# A nanobody against the strands and loop of a superoxide dismutase family protein

Exposed hydrophobic side chains on a β-sheet offer a binder much to bury, but they lie among charges and backbone groups that need partners once water is displaced. Such a surface, together with a neighbouring loop, is the site considered here, on a superoxide dismutase family protein from an Oscillospiraceae bacterium. All structures and changes in binding come from computation, not from measurement.

Target sequence: MFVNMTKYAFMEQERAVLYADMNSTDGSGGINGGVFVFNLPEGLYFALELSGLPENSVLPFHVHEGTFCKKAGEKALILPDVSSDSRGNASMQFFIDNAPLWEISGKVIMLHESADGKEPEIACGVLTRIL

Starting nanobody: QVQLQESGGGLVQAGGSLRLSCAASGRHLFIFLTGWYRQAPGKERELVATIDMFDDTYYADSVRGRFTIARDNAKNTVYLQMNSLNPEDTAVYYCNAEALSFRSGRREDYWGQGTQVTVSS

Backbone model:
Amino acid sequence: MFVNMTKYAFMEQERAVLYADMNSTDGSGGINGGVFVFNLPEGLYFALELSGLPENSVLPFHVHEGTFCKKAGEKALILPDVSSDSRGNASMQFFIDNAPLWEISGKVIMLHESADGKEPEIACGVLTRIL
Amino acid sequence: QVQLQESGGGLVQAGGSLRLSCAASGRHLFIFLTGWYRQAPGKERELVATIDMFDDTYYADSVRGRFTIARDNAKNTVYLQMNSLNPEDTAVYYCNAEALSFRSGRREDYWGQGTQVTVSS
Repeated sequence: MFVNMTKYAFMEQERAVLYADMNSTDGSGGINGGVFVFNLPEGLYFALELSGLPENSVLPFHVHEGTFCKKAGEKALILPDVSSDSRGNASMQFFIDNAPLWEISGKVIMLHESADGKEPEIACGVLTRIL
Repeated sequence: QVQLQESGGGLVQAGGSLRLSCAASGRHLFIFLTGWYRQAPGKERELVATIDMFDDTYYADSVRGRFTIARDNAKNTVYLQMNSLNPEDTAVYYCNAEALSFRSGRREDYWGQGTQVTVSS
């Protein structure tokens, strides 16, 4: 692309973006979508779109220690719950100001169900820098 | 993919005003930057104004103070209010959107068909 890119300085290396390709933890391909994290001076802005979720559900959402979905560690950051609609879709945007980007970059981001006091993992991705 | 629908162009007398609209829609895309470019006959396409998803704006020096860009999230529409128009503003105005795909994480670039603005003296 041969465009004058000076207008995009706010979207380049000084405002890094992470992306997580979210997939079912069971290999089924039933859950998929993406999460973007924008690094802003005031904090982190999240935007996500997910499909194939349990319908009409409120789902715990966390960053975990670790760099691989199969070897996720302890919770590193608790995020707002993801709410799914009657078709099993979620589209959400939210802002947090209690963690810098470097504390989550390269780490696992995990969606859970809430069942009987447990939080079984249902979808996962790795937050990878794309910009 | 993304559908960018421009409207609001036309013929206006010098000193007049015009408002361009760009309605954007698309599945599985996060649109993070929208803007307007213009191209007069025999000239290269030039950036006019942009607005990002955080309401940060940019204006070319030639339009600063006369043009205002704004976003209406309820209508998924970006507007370019053009005041104090002069004949040098005559051009085809193009809406541009930059998006990130939730499905692939890739950056994608989309353009409208263009709308003619003609400023008569």

Numbering runs sequentially along each chain, with no antibody scheme. Substituted residues belong to the nanobody, and the residues they touch belong to the target. Each mutant is built on and compared with the baseline, the best design so far.

## Around the target's F38 and E49

The first mutant combines F54Y, in CDR2, with S104P, in CDR3. F54 lies against F38, L40 and Y45, while S104 grazes Y19. Computed binding goes down sharply, and the starting design remains the baseline. No reliable pose emerges, so a hydroxyl in a hydrophobic patch and a constrained loop are both possible causes.

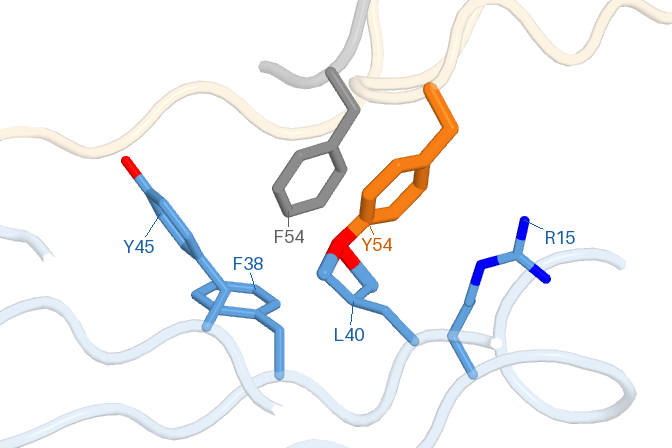
F54Y beside target F38, L40 and Y45, with the old side chain gray, the new one orange and target residues blue. Dashes in these pictures mark polar contacts in a single prediction; the description keeps to bonds found in a majority of the models.

Next come F32I in CDR1, where the ring rests on M11, and R107L in CDR3, where the arginine brushes L131. Computed binding goes up, and this mutant becomes the baseline. I32 nestles among Y8, F10 and F38, whereas L107 only skims Y8. The nanobody's M53 gains contact with Y45, though its D56 loses a salt bridge to R15. A compact side chain may fit the aromatic cluster better, but neither substitution is tested alone.

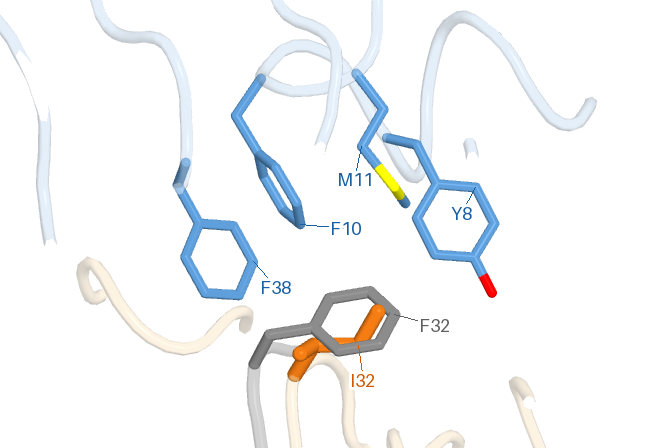
F32I with target Y8, F10, M11 and F38.

I32T makes the residue in that cluster polar, while S104R adds a charge near Y19. Computed binding goes down, so the baseline stays. T32 retains only F38, and R104 remains peripheral. Threonine probably offers the rings too little nonpolar surface.

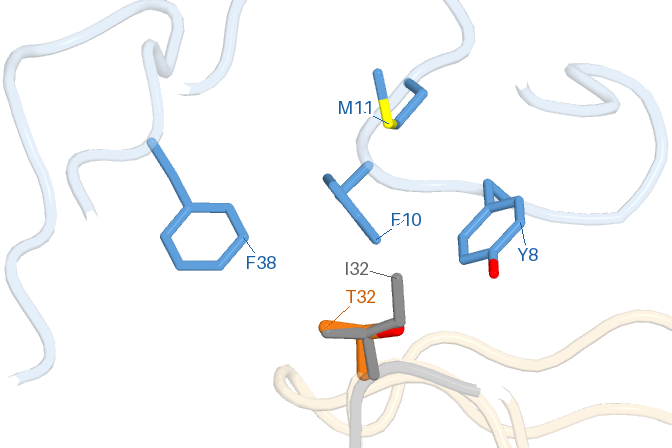
I32T with target Y8, F10, M11 and F38.

H28K replaces a CDR1 histidine that lies against E49 and hydrogen-bonds to it; S104L again varies the residue near Y19. The result is lower computed binding, and neither is kept. Despite its complementary charge, K28 finds no lasting partner, and L104 adds little. A flexible lysine may be harder to hold in place than a ring.

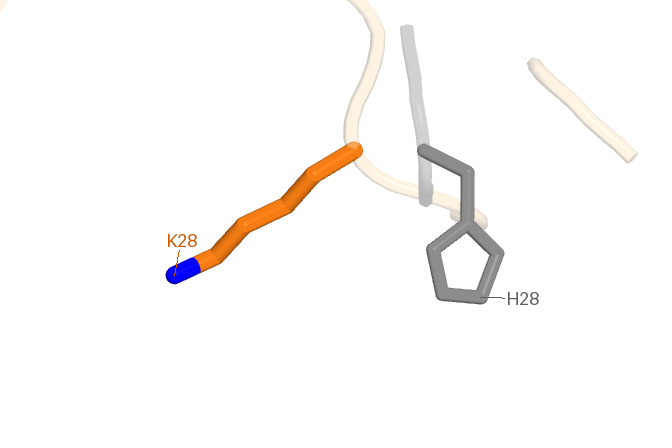
H28K, with the old binder laid onto the new pose.

F30Y and I32W enlarge two CDR1 residues, one touching F38, A47 and Q93, the other Y8, F10 and F38. Computed binding falls, and the baseline holds. Y30 loses Q93, W32 trades F10 for L131, and the nanobody's M53 leaves F38 and Y45. The added bulk seems to disturb neighbouring packing.

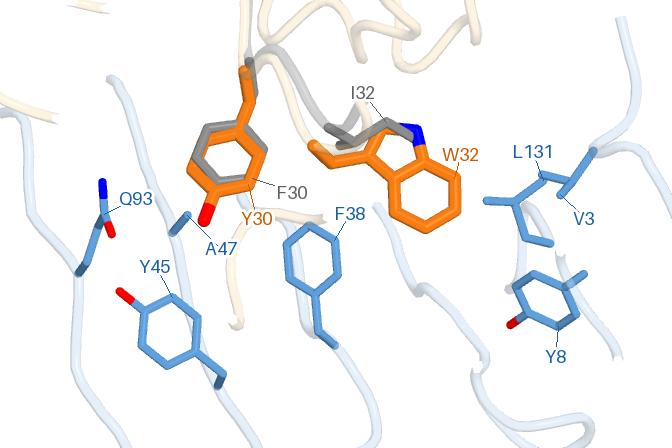
I32W and F30Y with target Y8, F38, A47, Q93 and L131.

## CDR3 and the target's strands

Y58L alters a CDR2 contact with T6. Its companion, F102P, replaces a CDR3 ring that covers G34, F36, A47, L48 and E49, at a residue whose backbone hydrogen-bonds to Y19. Computed binding drops steeply, and both are discarded. L58 finds new loop contacts and P102 still makes backbone bonds, but its packing shrinks to F36 and E49, and the nanobody's H28 loses E49. Backbone bonding apparently cannot make up for the lost coverage.

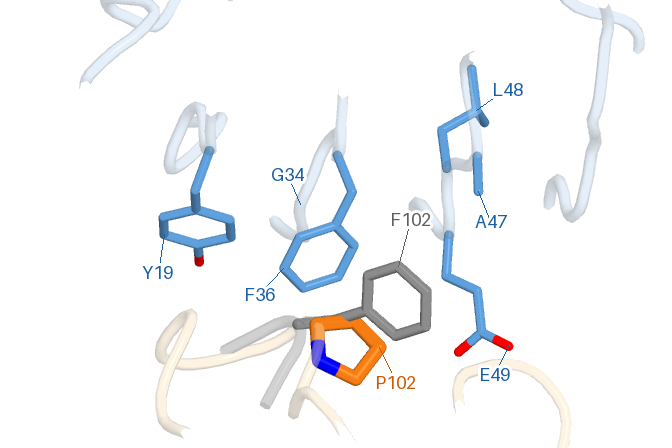
F102P with target Y19, G34, F36, A47, L48 and E49.

Another mutant pairs I32L, in the aromatic cluster, with L100F, at a CDR3 leucine lying on F36 and F38. Computed binding goes down, leaving the baseline unchanged. F100 reaches further, adding V17, I130 and L131, while L32 keeps only F38. Isoleucine's branching may matter, or the larger ring may fit poorly.

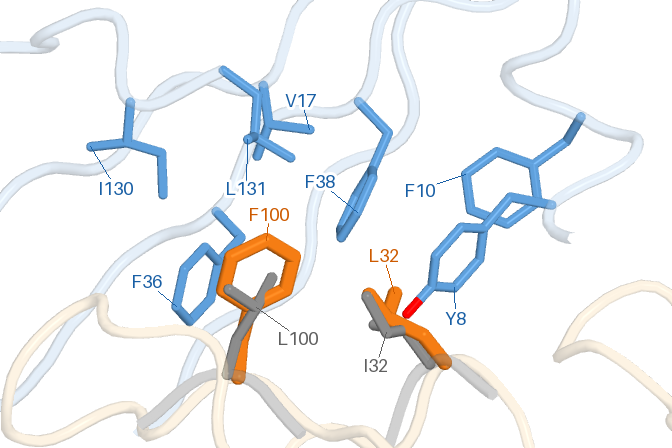
L100F and I32L with target Y8, F10, V17, F36, F38, I130 and L131.

Y58F removes the hydroxyl from the residue touching T6, and G105Y puts a ring on a glycine that skims Y19, F36 and I130. A large fall in computed binding rules out the pair. F58 loses steady contact, while Y105 settles onto all three of its neighbours. These contacts hardly explain so large a loss; the loop may need glycine's flexibility.

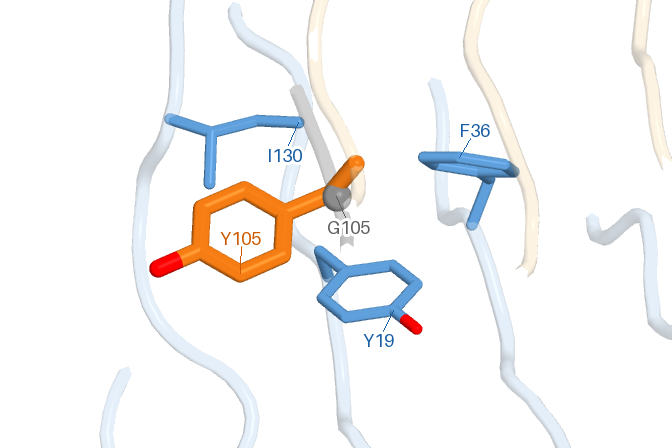
G105Y with target Y19, F36 and I130.

F102L shrinks the ring spanning G34 to E49, and G105E places an acid beside Y19, F36 and I130. Computed binding goes far down, and the baseline stands. The complex has no dependable pose, so reduced packing cannot be separated from the cost of the charge.

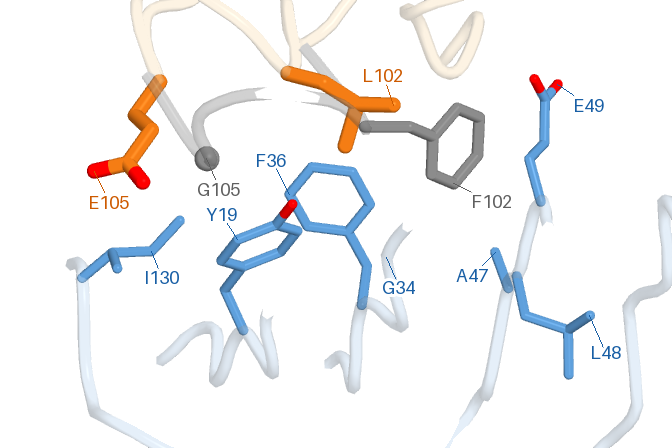
F102L and G105E with target Y19, G34, F36, A47, E49 and I130.

The same G105E then accompanies E98L, at a CDR3 glutamate that forms a salt bridge with K7 and both hydrogen-bonds to and rests on Y8. This pair also lowers computed binding greatly and is dropped. The pose is again uncertain. Leucine cannot supply those polar bonds, and E105 may be repelled by the target's nearby D21.

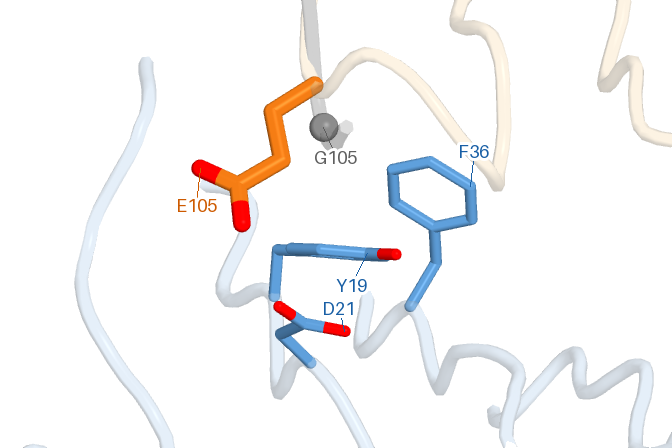
G105E with target Y19, D21 and F36.

F102L returns to the strand patch, now with L107E, at a residue with only a glancing contact to Y8. Computed binding declines steeply, and the baseline is retained. L102 keeps the Y19 backbone bond but no longer reaches A47 or L48, and E107 has no stable partner. Leucine appears too small to span the patch.

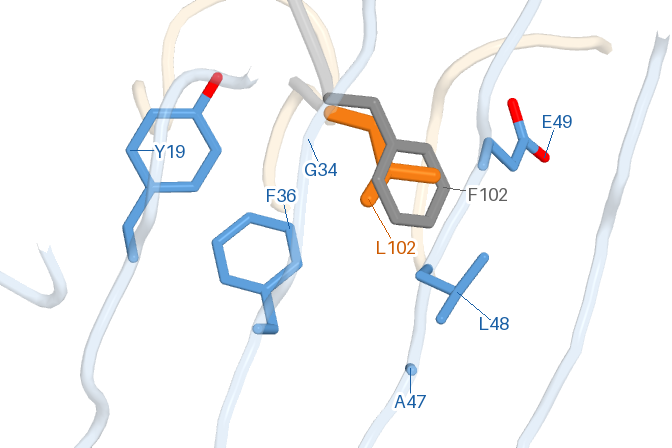
F102L with target Y19, G34, F36, A47, L48 and E49.

R103Y and S104M alter the loop's fringe, where R103 lightly touches Y19, N32, E49 and S51, and S104 only Y19. Down goes computed binding, by a wide margin, and neither is adopted. Y103 gains a backbone bond to Y19 and rests on G33, while M104 stays marginal. The contacts leave the loss unexplained, although a positive charge near E49 is gone.

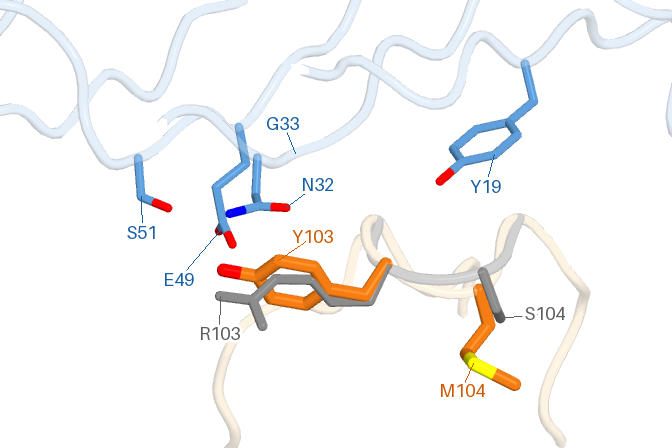
R103Y and S104M with target Y19, N32, G33, E49 and S51.

D52I makes a CDR2 contact with F10 nonpolar, while F102H makes the ring over G34, F36 and A47 polar. Computed binding goes down heavily, so the baseline persists. The pose shifts: I52 still meets F10, and H102 hydrogen-bonds to the G34 backbone but loses A47. The patch probably prefers a larger, nonpolar ring.

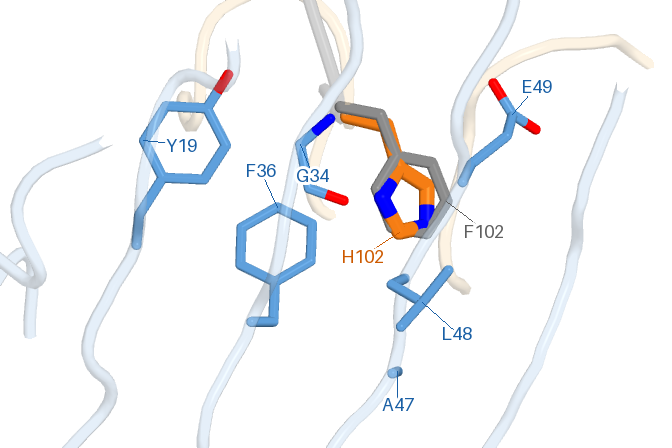
F102H with target Y19, G34, F36, A47, L48 and E49.

## The aromatic patch and its adjoining loop

M53Q changes a CDR2 methionine lying on F38 and Y45, and L100I reshapes the leucine on F36 and F38. There is a large drop in computed binding, and the pair is set aside. Q53 makes no lasting contact, and I100 exchanges F38 for I130. Both thus leave F38, suggesting that it needs close nonpolar cover.

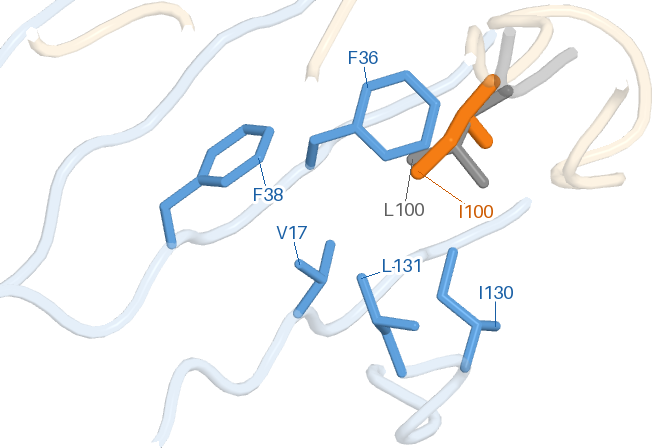
L100I with target V17, F36, F38, I130 and L131.

I32F restores the original ring at the position touching Y8, F10 and F38, and F102L again trims the one covering the strands. Computed binding sinks far below the baseline, which is kept. No trustworthy pose is found. Every mutant carrying L102 fares badly, which points to that substitution, though F32 may contribute.

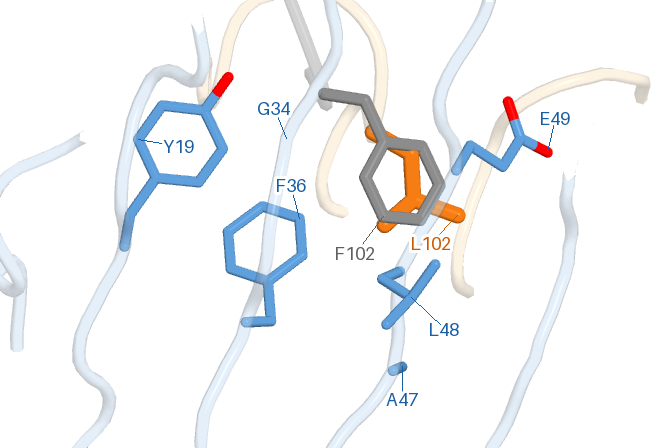
F102L with target Y19, G34, F36, A47, L48 and E49.

F30L reduces the residue on F38, A47 and Q93, while D56N neutralizes a CDR2 aspartate with no steady contact. Computed binding goes up, making this the new baseline. L30 keeps F38 and A47, N56 meets A9, and the nanobody's F54 regains contact with F38. Less crowding or removal of an unpaired charge could each be responsible.

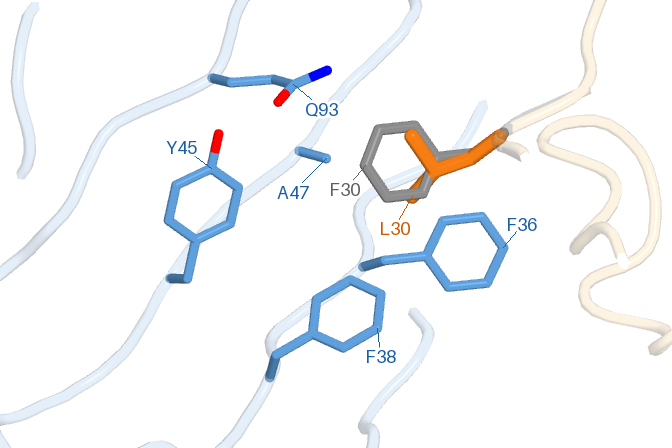
F30L with target F36, F38, Y45, A47 and Q93.

## What the site asks of a binder

The best design carries F30L, F32I, D56N and R107L. Its interface is confidently modelled, and its computed binding is far above that of the start.

Final nanobody: QVQLQESGGGLVQAGGSLRLSCAASGRHLLIILTGWYRQAPGKERELVATIDMFDNTYYADSVRGRFTIARDNAKNTVYLQMNSLNPEDTAVYYCNAEALSFRSGRLEDYWGQGTQVTVSS

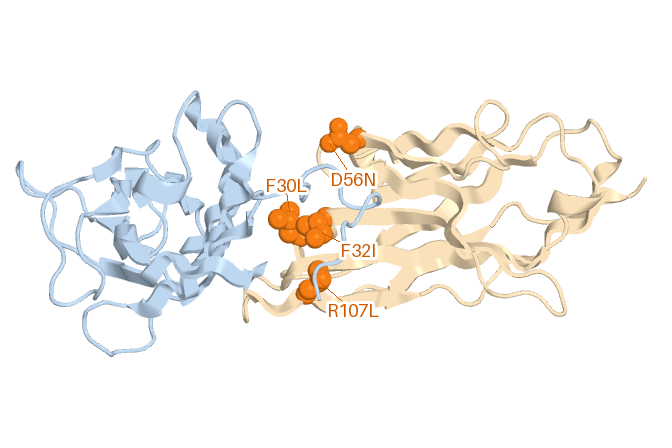
The final complex, target pale blue and nanobody pale orange, with side chains that differ from the start as orange spheres.

The predictions favor close hydrophobic cover of the target's F36 and F38, supplied by the nanobody's L30, I32, M53, F54 and L100. They favor phenylalanine at binder position 102, spread across the strands and held by backbone bonds to target Y19 and G34. Around this core, the preferred polar partners are binder H28 for target E49, and binder E98 and Y37 for target K7, with a neutral N56 beside the target's loop.

Because substitutions come in pairs, individual preferences remain inferences. The predictions argue against smaller or polar residues at binder position 102, bulky rings at 32, polar side chains at 32 or 53, and replacing glycine at 105. Added contacts and salt bridges do not by themselves raise computed binding; a snug fit on the target's aromatic surface appears to matter more.